Mutations in a minibinder designed against a winged helix-turn-helix regulator

The target was a winged helix-turn-helix transcriptional regulator from an Acidobacteriota bacterium, possibly a single domain of it: MGVLRTEPKKKSVMSQEEYITLFSILRDAKEISKTKHTFYDLEDSENVITTKKKFQFIAQKESIDVIVRRVRGTNSLSFTFPKSSRKSYSRRTRISSEECKKRILTVLEGAQSPMRKNEIIRAAGISGSTWNTRIKELLDEGCVSREGQRRETRYTFVKWL

The starting design was a 63-residue minibinder: SENIMQILMYMRELQARYARRIREARAAGDEEGLRRARENFRWYMRVASKALRKEIAKYLAQQ

The site lay near the target's C-terminus and included a helix end (Leu108 to Gly110), the following loop (Ala111 to Pro114), strand residues (Ser145 to Glu147, Thr156 and Phe157) and the tail (Val158 to Trp160). The binder's first helix ran from the tail toward Glu109 and Gln112, while its second lay against the loop and strands. All structures and binding effects were computed, not measured. Each mutant was built from, and compared with, the best design so far, termed the incumbent.

Mutant 1. With Gln6 to Lys and Asn40 to Gln, interaction with the target was predicted to be strongly disfavoured. Binder Gln6 had packed against target Trp160 and hydrogen-bonded to its backbone, and binder Asn40 had bonded to the backbone of target Gln112. Lysine brought a positive charge near target Lys159, and glutamine lengthened the amide's reach. Either could have been disruptive, but the mutant could not be placed reliably on the target.

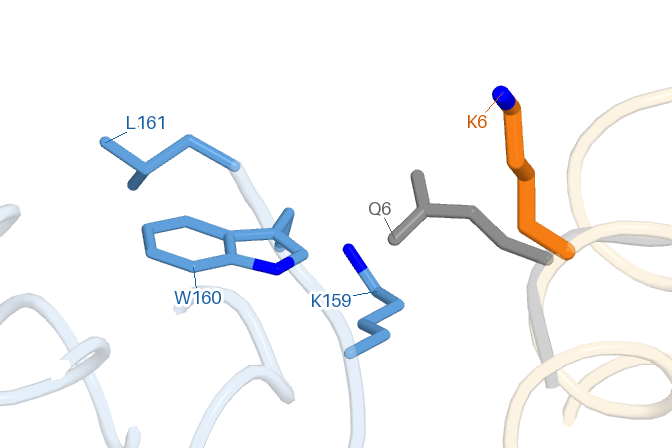
Gln6 to Lys, overlaid on the incumbent's pose near target Lys159, Trp160 and Leu161, with the old side chain gray, the new one orange and target residues blue. Dashes in these pictures mark polar contacts in a single prediction; only those that persist from model to model count as bonds in the text.

Mutant 2. When Ile7 to Val and Arg46 to Ala were made, the binder was expected to bind much worse. Binder Ile7 had rested on target Val158 and Lys159, and binder Arg46 had formed a salt bridge with target Glu147. Valine offered less nonpolar surface and alanine no charge. No dependable complex emerged, and the two effects could not be separated.

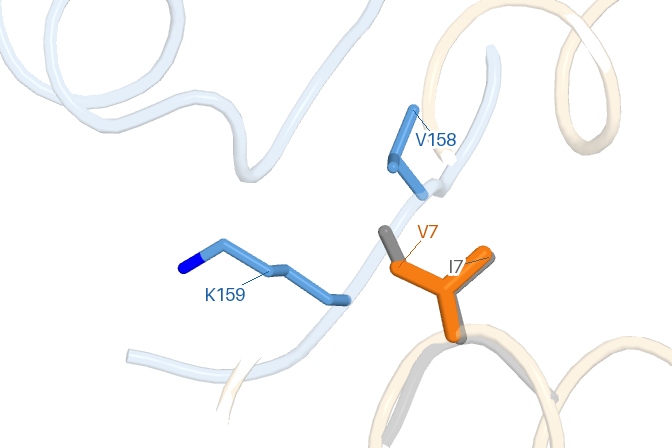
Ile7 to Val, overlaid on the incumbent's pose beside target Val158 and Lys159.

Mutant 3. Val47 to Ala appeared to help predicted binding. Binder Val47 had grazed target Ser145, Glu147, Thr156 and Val158, and alanine still brushed all but Val158. Binder Tyr10 gained a hydrogen bond to the target Phe157 backbone, although binder Gln6 lost its packing on Trp160 and binder Arg17 its bond to the Glu109 backbone. The smaller side chain may have let the second helix settle more comfortably against the strands. This mutant became the incumbent.

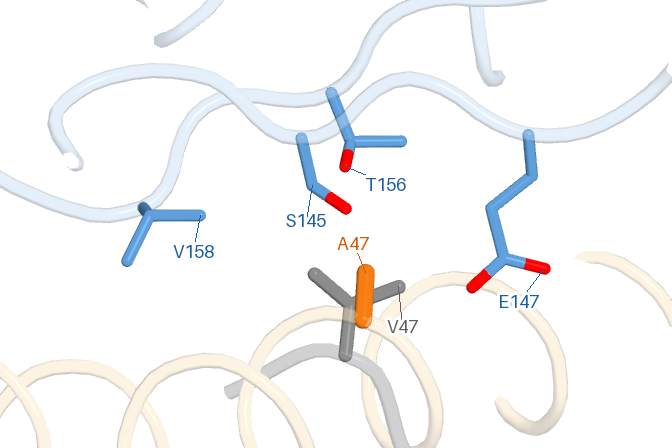
Val47 to Ala, with target Ser145, Glu147, Thr156 and Val158.

Mutant 4. Under Gln6 to Arg and Asn40 to His, the modelled interaction was heavily disfavoured. Binder Gln6 and Asn40 had still been bonded to the target backbone, at Trp160 and Gln112 respectively, and the mutant had no well-defined binding mode. As in mutant 1, a cation near target Lys159 came together with a larger residue at position 40, so neither could be singled out.

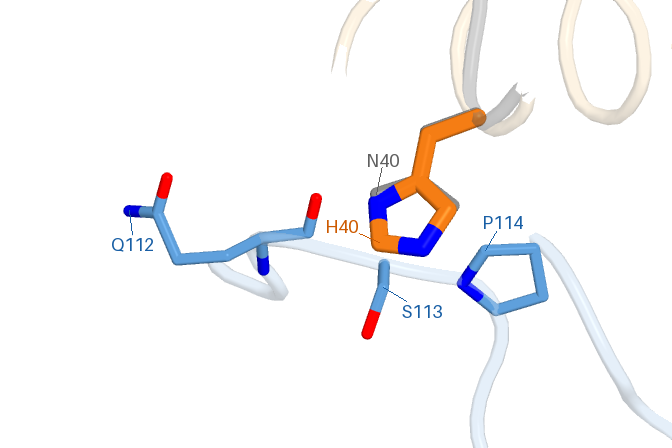
Asn40 to His, overlaid on the incumbent's pose beside target Gln112, Ser113 and Pro114.

Mutant 5. Once Trp43 to Tyr and Tyr44 to Arg were made, the binder was predicted to bind better. Binder Trp43 had only packed, against target Pro114, Glu147 and Arg154. Tyr43 lay on Gln112, Ser113, Pro114 and Thr156 and hydrogen-bonded to the backbone of Ala111 and Ser113, largely taking over the role of the former Tyr44. Binder Arg44 bonded to the backbone of target Glu109 and Ala111, where carbonyls exposed at a helix end would suit a positive hydrogen-bond donor.

Elsewhere, binder Arg17 gained a salt bridge with target Glu109, and binder Asn3 and Asn40 gained hydrogen bonds to Lys159 and Gln112, respectively. Binder Gln6, Tyr10 and Tyr18 lost their bonds to the target backbone. The gain belonged to the pair of mutations, and both were carried forward.

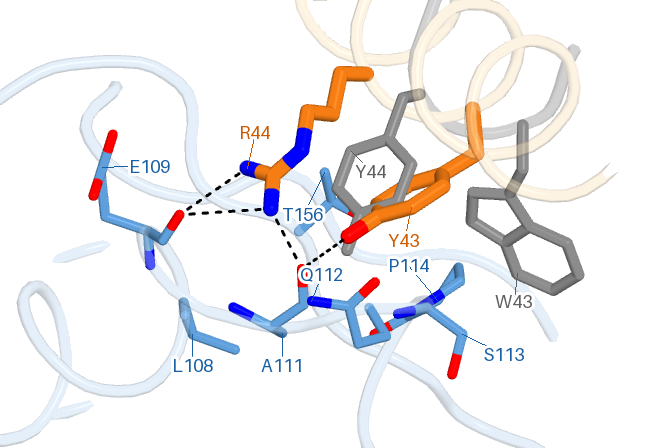
Trp43 to Tyr and Tyr44 to Arg, with target Glu109, Ala111, Gln112, Ser113, Pro114 and Thr156.

Mutant 6. Tyr43 to Leu with Ala47 to Gly seemed to hurt computed binding severely. Leucine lacked the hydroxyl with which binder Tyr43 could bond to the target loop. Glycine removed the methyl group that binder Ala47 now rested on target Thr156, and may also have loosened the helix. The mutant's placement was uncertain, and either change could have been responsible.

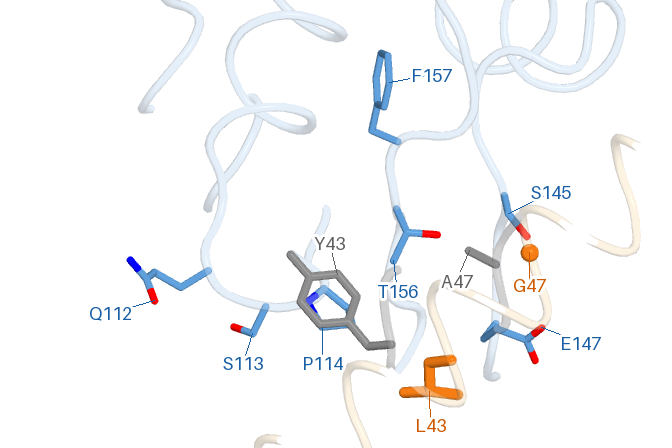
Tyr43 to Leu and Ala47 to Gly, with target Gln112 to Pro114, Ser145, Glu147 and Thr156.

Mutant 7. With Arg17 to His and Ala51 to Leu, association was predicted to be far less favourable. Histidine, shorter and mostly neutral, was a poor substitute for binder Arg17 in its salt bridge with target Glu109. Binder Ala51 had sat against target Val158, where leucine may have been too bulky. No reliable complex was available to test either explanation.

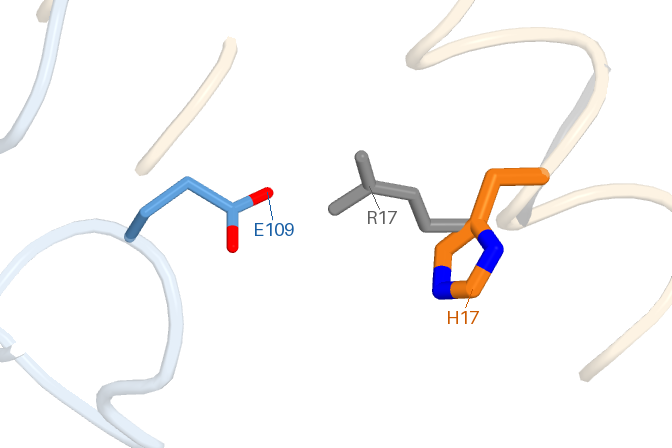
Arg17 to His, overlaid on the incumbent's pose near target Glu109.

Mutant 8. When Arg17 to Lys and Lys50 to Arg were made, the binder was expected to bind far more weakly. Binder Arg17 had paired with target Glu109, and binder Lys50 had hydrogen-bonded to the backbone of target Arg146. Both charges were preserved, yet no convincing pose was found, suggesting that side-chain length or shape mattered at one or both positions.

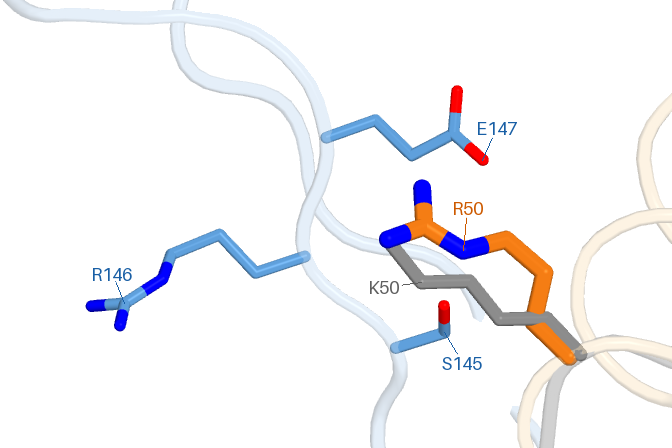
Lys50 to Arg, overlaid on the incumbent's pose beside target Ser145, Arg146 and Glu147.

Mutant 9. Arg44 to Lys appeared to harm predicted binding greatly. Like arginine, binder Lys44 bonded to the backbone of target Glu109 and Ala111, but the salt bridge from binder Arg46 to target Glu147 disappeared. Arginine's broad guanidinium group may have held the helix in a better position, although the contacts only partly explained so large a penalty.

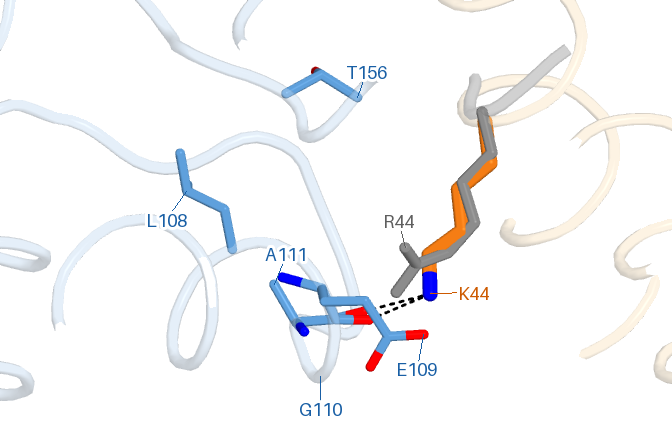
Arg44 to Lys, with target Leu108 to Ala111 and Thr156.

Mutant 10. Under Ala48 to Ser, interaction with the target was predicted to be favoured. Neither residue at this second-helix position made a persistent target contact, but binder Tyr10 gained a hydrogen bond to target Glu109. The effect was presumably indirect, perhaps a small adjustment between the binder's helices. Ser48 was retained in the new incumbent.

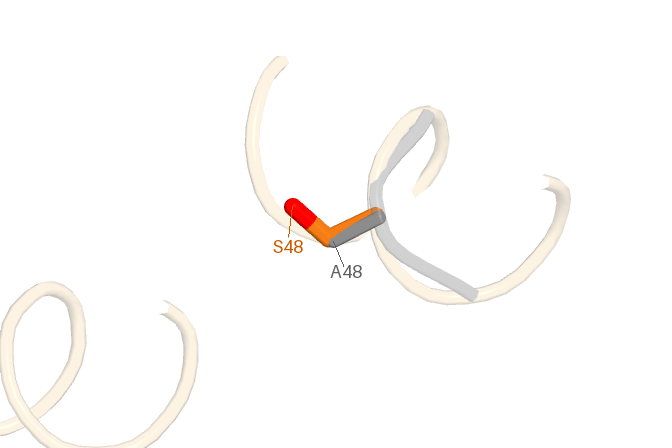
Ala48 to Ser, with no target residue near enough to be drawn.

Mutant 11. When Arg12 to Ile was made, the binder was modelled as binding much worse. This first-helix position had no lasting target contact before or after, yet binder Lys50 lost its bond to the target Arg146 backbone. A β-branched residue may have unsettled the helix, but the contacts gave no direct explanation.

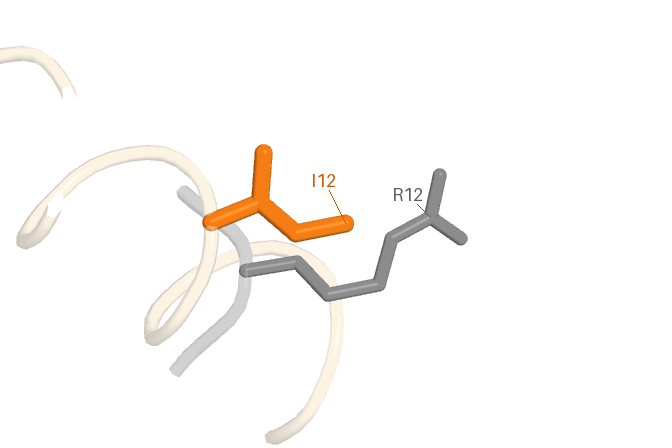
Arg12 to Ile, with no target residue within drawing range.

Mutant 12. Tyr43 to Trp seemed to hurt predicted binding. Binder Trp43 packed on the same target residues as tyrosine (Gln112, Ser113, Pro114 and Thr156) but made no hydrogen bonds to the Ala111 and Ser113 backbone. Binder Tyr10 also lost its bond to target Glu109. This isolated reversion suggested that tyrosine's hydroxyl contributed something aromatic packing alone could not.

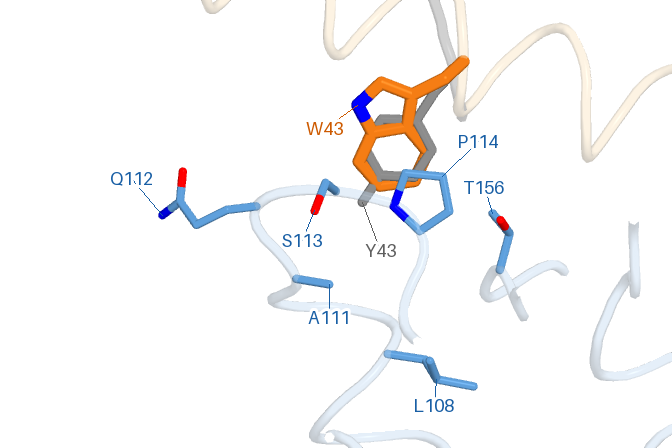
Tyr43 to Trp, with target Ala111 to Pro114 and Thr156.

Mutant 13. With Arg44 to Met and Lys50 to Arg, the computed interaction was strongly disfavoured. Binder Arg44 had by now added a salt bridge with target Glu109 to its backbone bonds, and methionine could supply neither. Binder Lys50, bonded to the target Arg146 backbone, was altered too, so the lack of a trustworthy pose could not be assigned to position 44 alone.

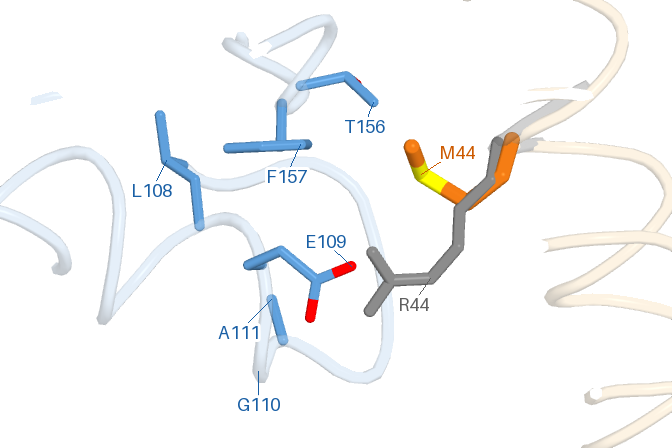
Arg44 to Met, overlaid on the incumbent's pose near target Leu108 to Ala111, Thr156 and Phe157.

Mutant 14. When Arg26 to Glu was made, the binder was predicted to bind far worse. Neither side chain at this first-helix position engaged the target consistently, but binder Lys50 again lost its bond to the target Arg146 backbone. The charge reversal may have disturbed the binder's own electrostatics; the contacts did not establish a cause.

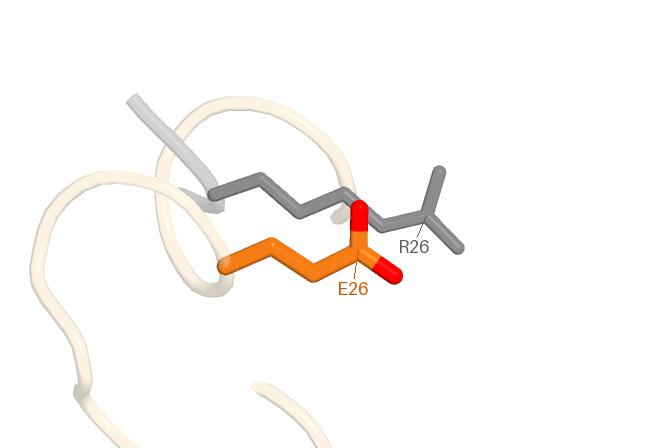
Arg26 to Glu, with no target residue close enough to appear.

Mutant 15. Gln6 to Phe with Arg46 to Met appeared to damage modelled binding badly. Binder Gln6 had packed on and hydrogen-bonded to target Lys159, and binder Arg46 had paired with target Glu147. The nonpolar replacements could sustain neither polar interaction, which plausibly explained the absence of a settled pose, though their shares were unknown.

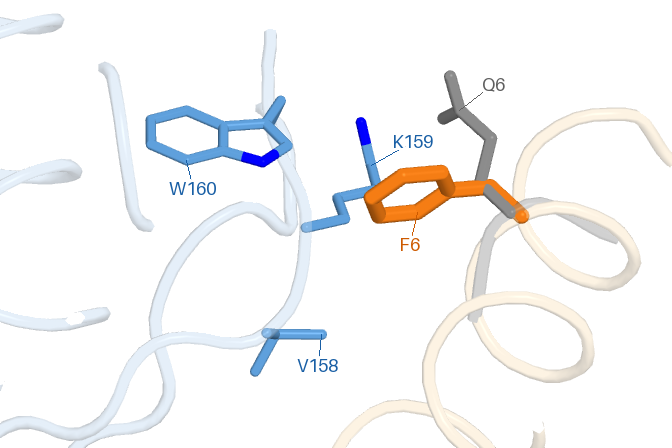
Gln6 to Phe, overlaid on the incumbent's pose beside target Val158, Lys159 and Trp160.

Mutant 16. Under Glu13 to Val, interaction was predicted to be greatly disfavoured. Binder Glu13, in the first helix, had made no regular target contact, yet the mutant could not be positioned with confidence. Valine's low helix propensity was a possible cause, but the contacts did not account for the result.

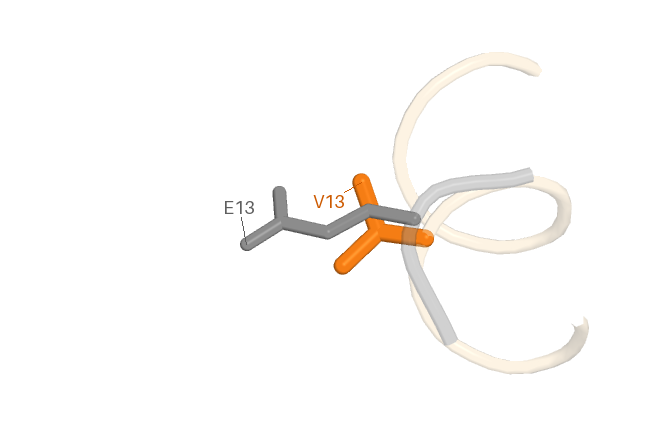
Glu13 to Val, with no target residue near enough to be shown.

The best design overall was mutant 10, which carried Trp43 to Tyr, Tyr44 to Arg, Val47 to Ala and Ala48 to Ser. Its interface was modelled with confidence, and its predicted binding far exceeded that of the starting design.

Its sequence was: SENIMQILMYMRELQARYARRIREARAAGDEEGLRRARENFRYRMRASSKALRKEIAKYLAQQ

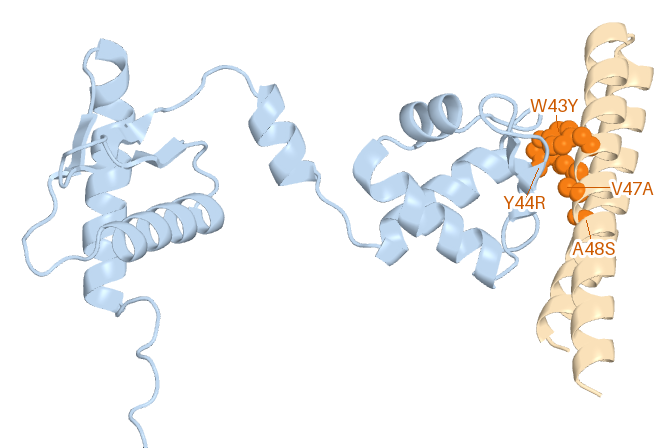
The final complex, with the target pale blue, the binder pale orange and side chains differing from the start as orange spheres.

The predictions favoured an interface centred on the target's helix end and loop, from Glu109 to Pro114. Single mutations supported tyrosine over tryptophan at binder position 43, where it both packed and bonded to the loop backbone, and arginine over lysine at 44, facing Glu109 and Ala111. They also supported small alanine over valine at 47, against Thr156, and serine at 48, apparently acting indirectly.

Around this centre, the favoured design placed Tyr10 and Arg17 against target Glu109, Asn40 against Gln112, Arg46 against Glu147 and Lys50 against the Arg146 backbone. Polar Asn3 and Gln6 met target Lys159, and nonpolar Ile7 and Ala51 covered Val158. These positions were changed only in pairs or not at all, so their individual importance remained uncertain. The predictions argued against stripping out polar contacts, against treating lysine and arginine as interchangeable, and against assuming that binder Arg12, Glu13 and Arg26 were free to vary because they lacked steady target contacts.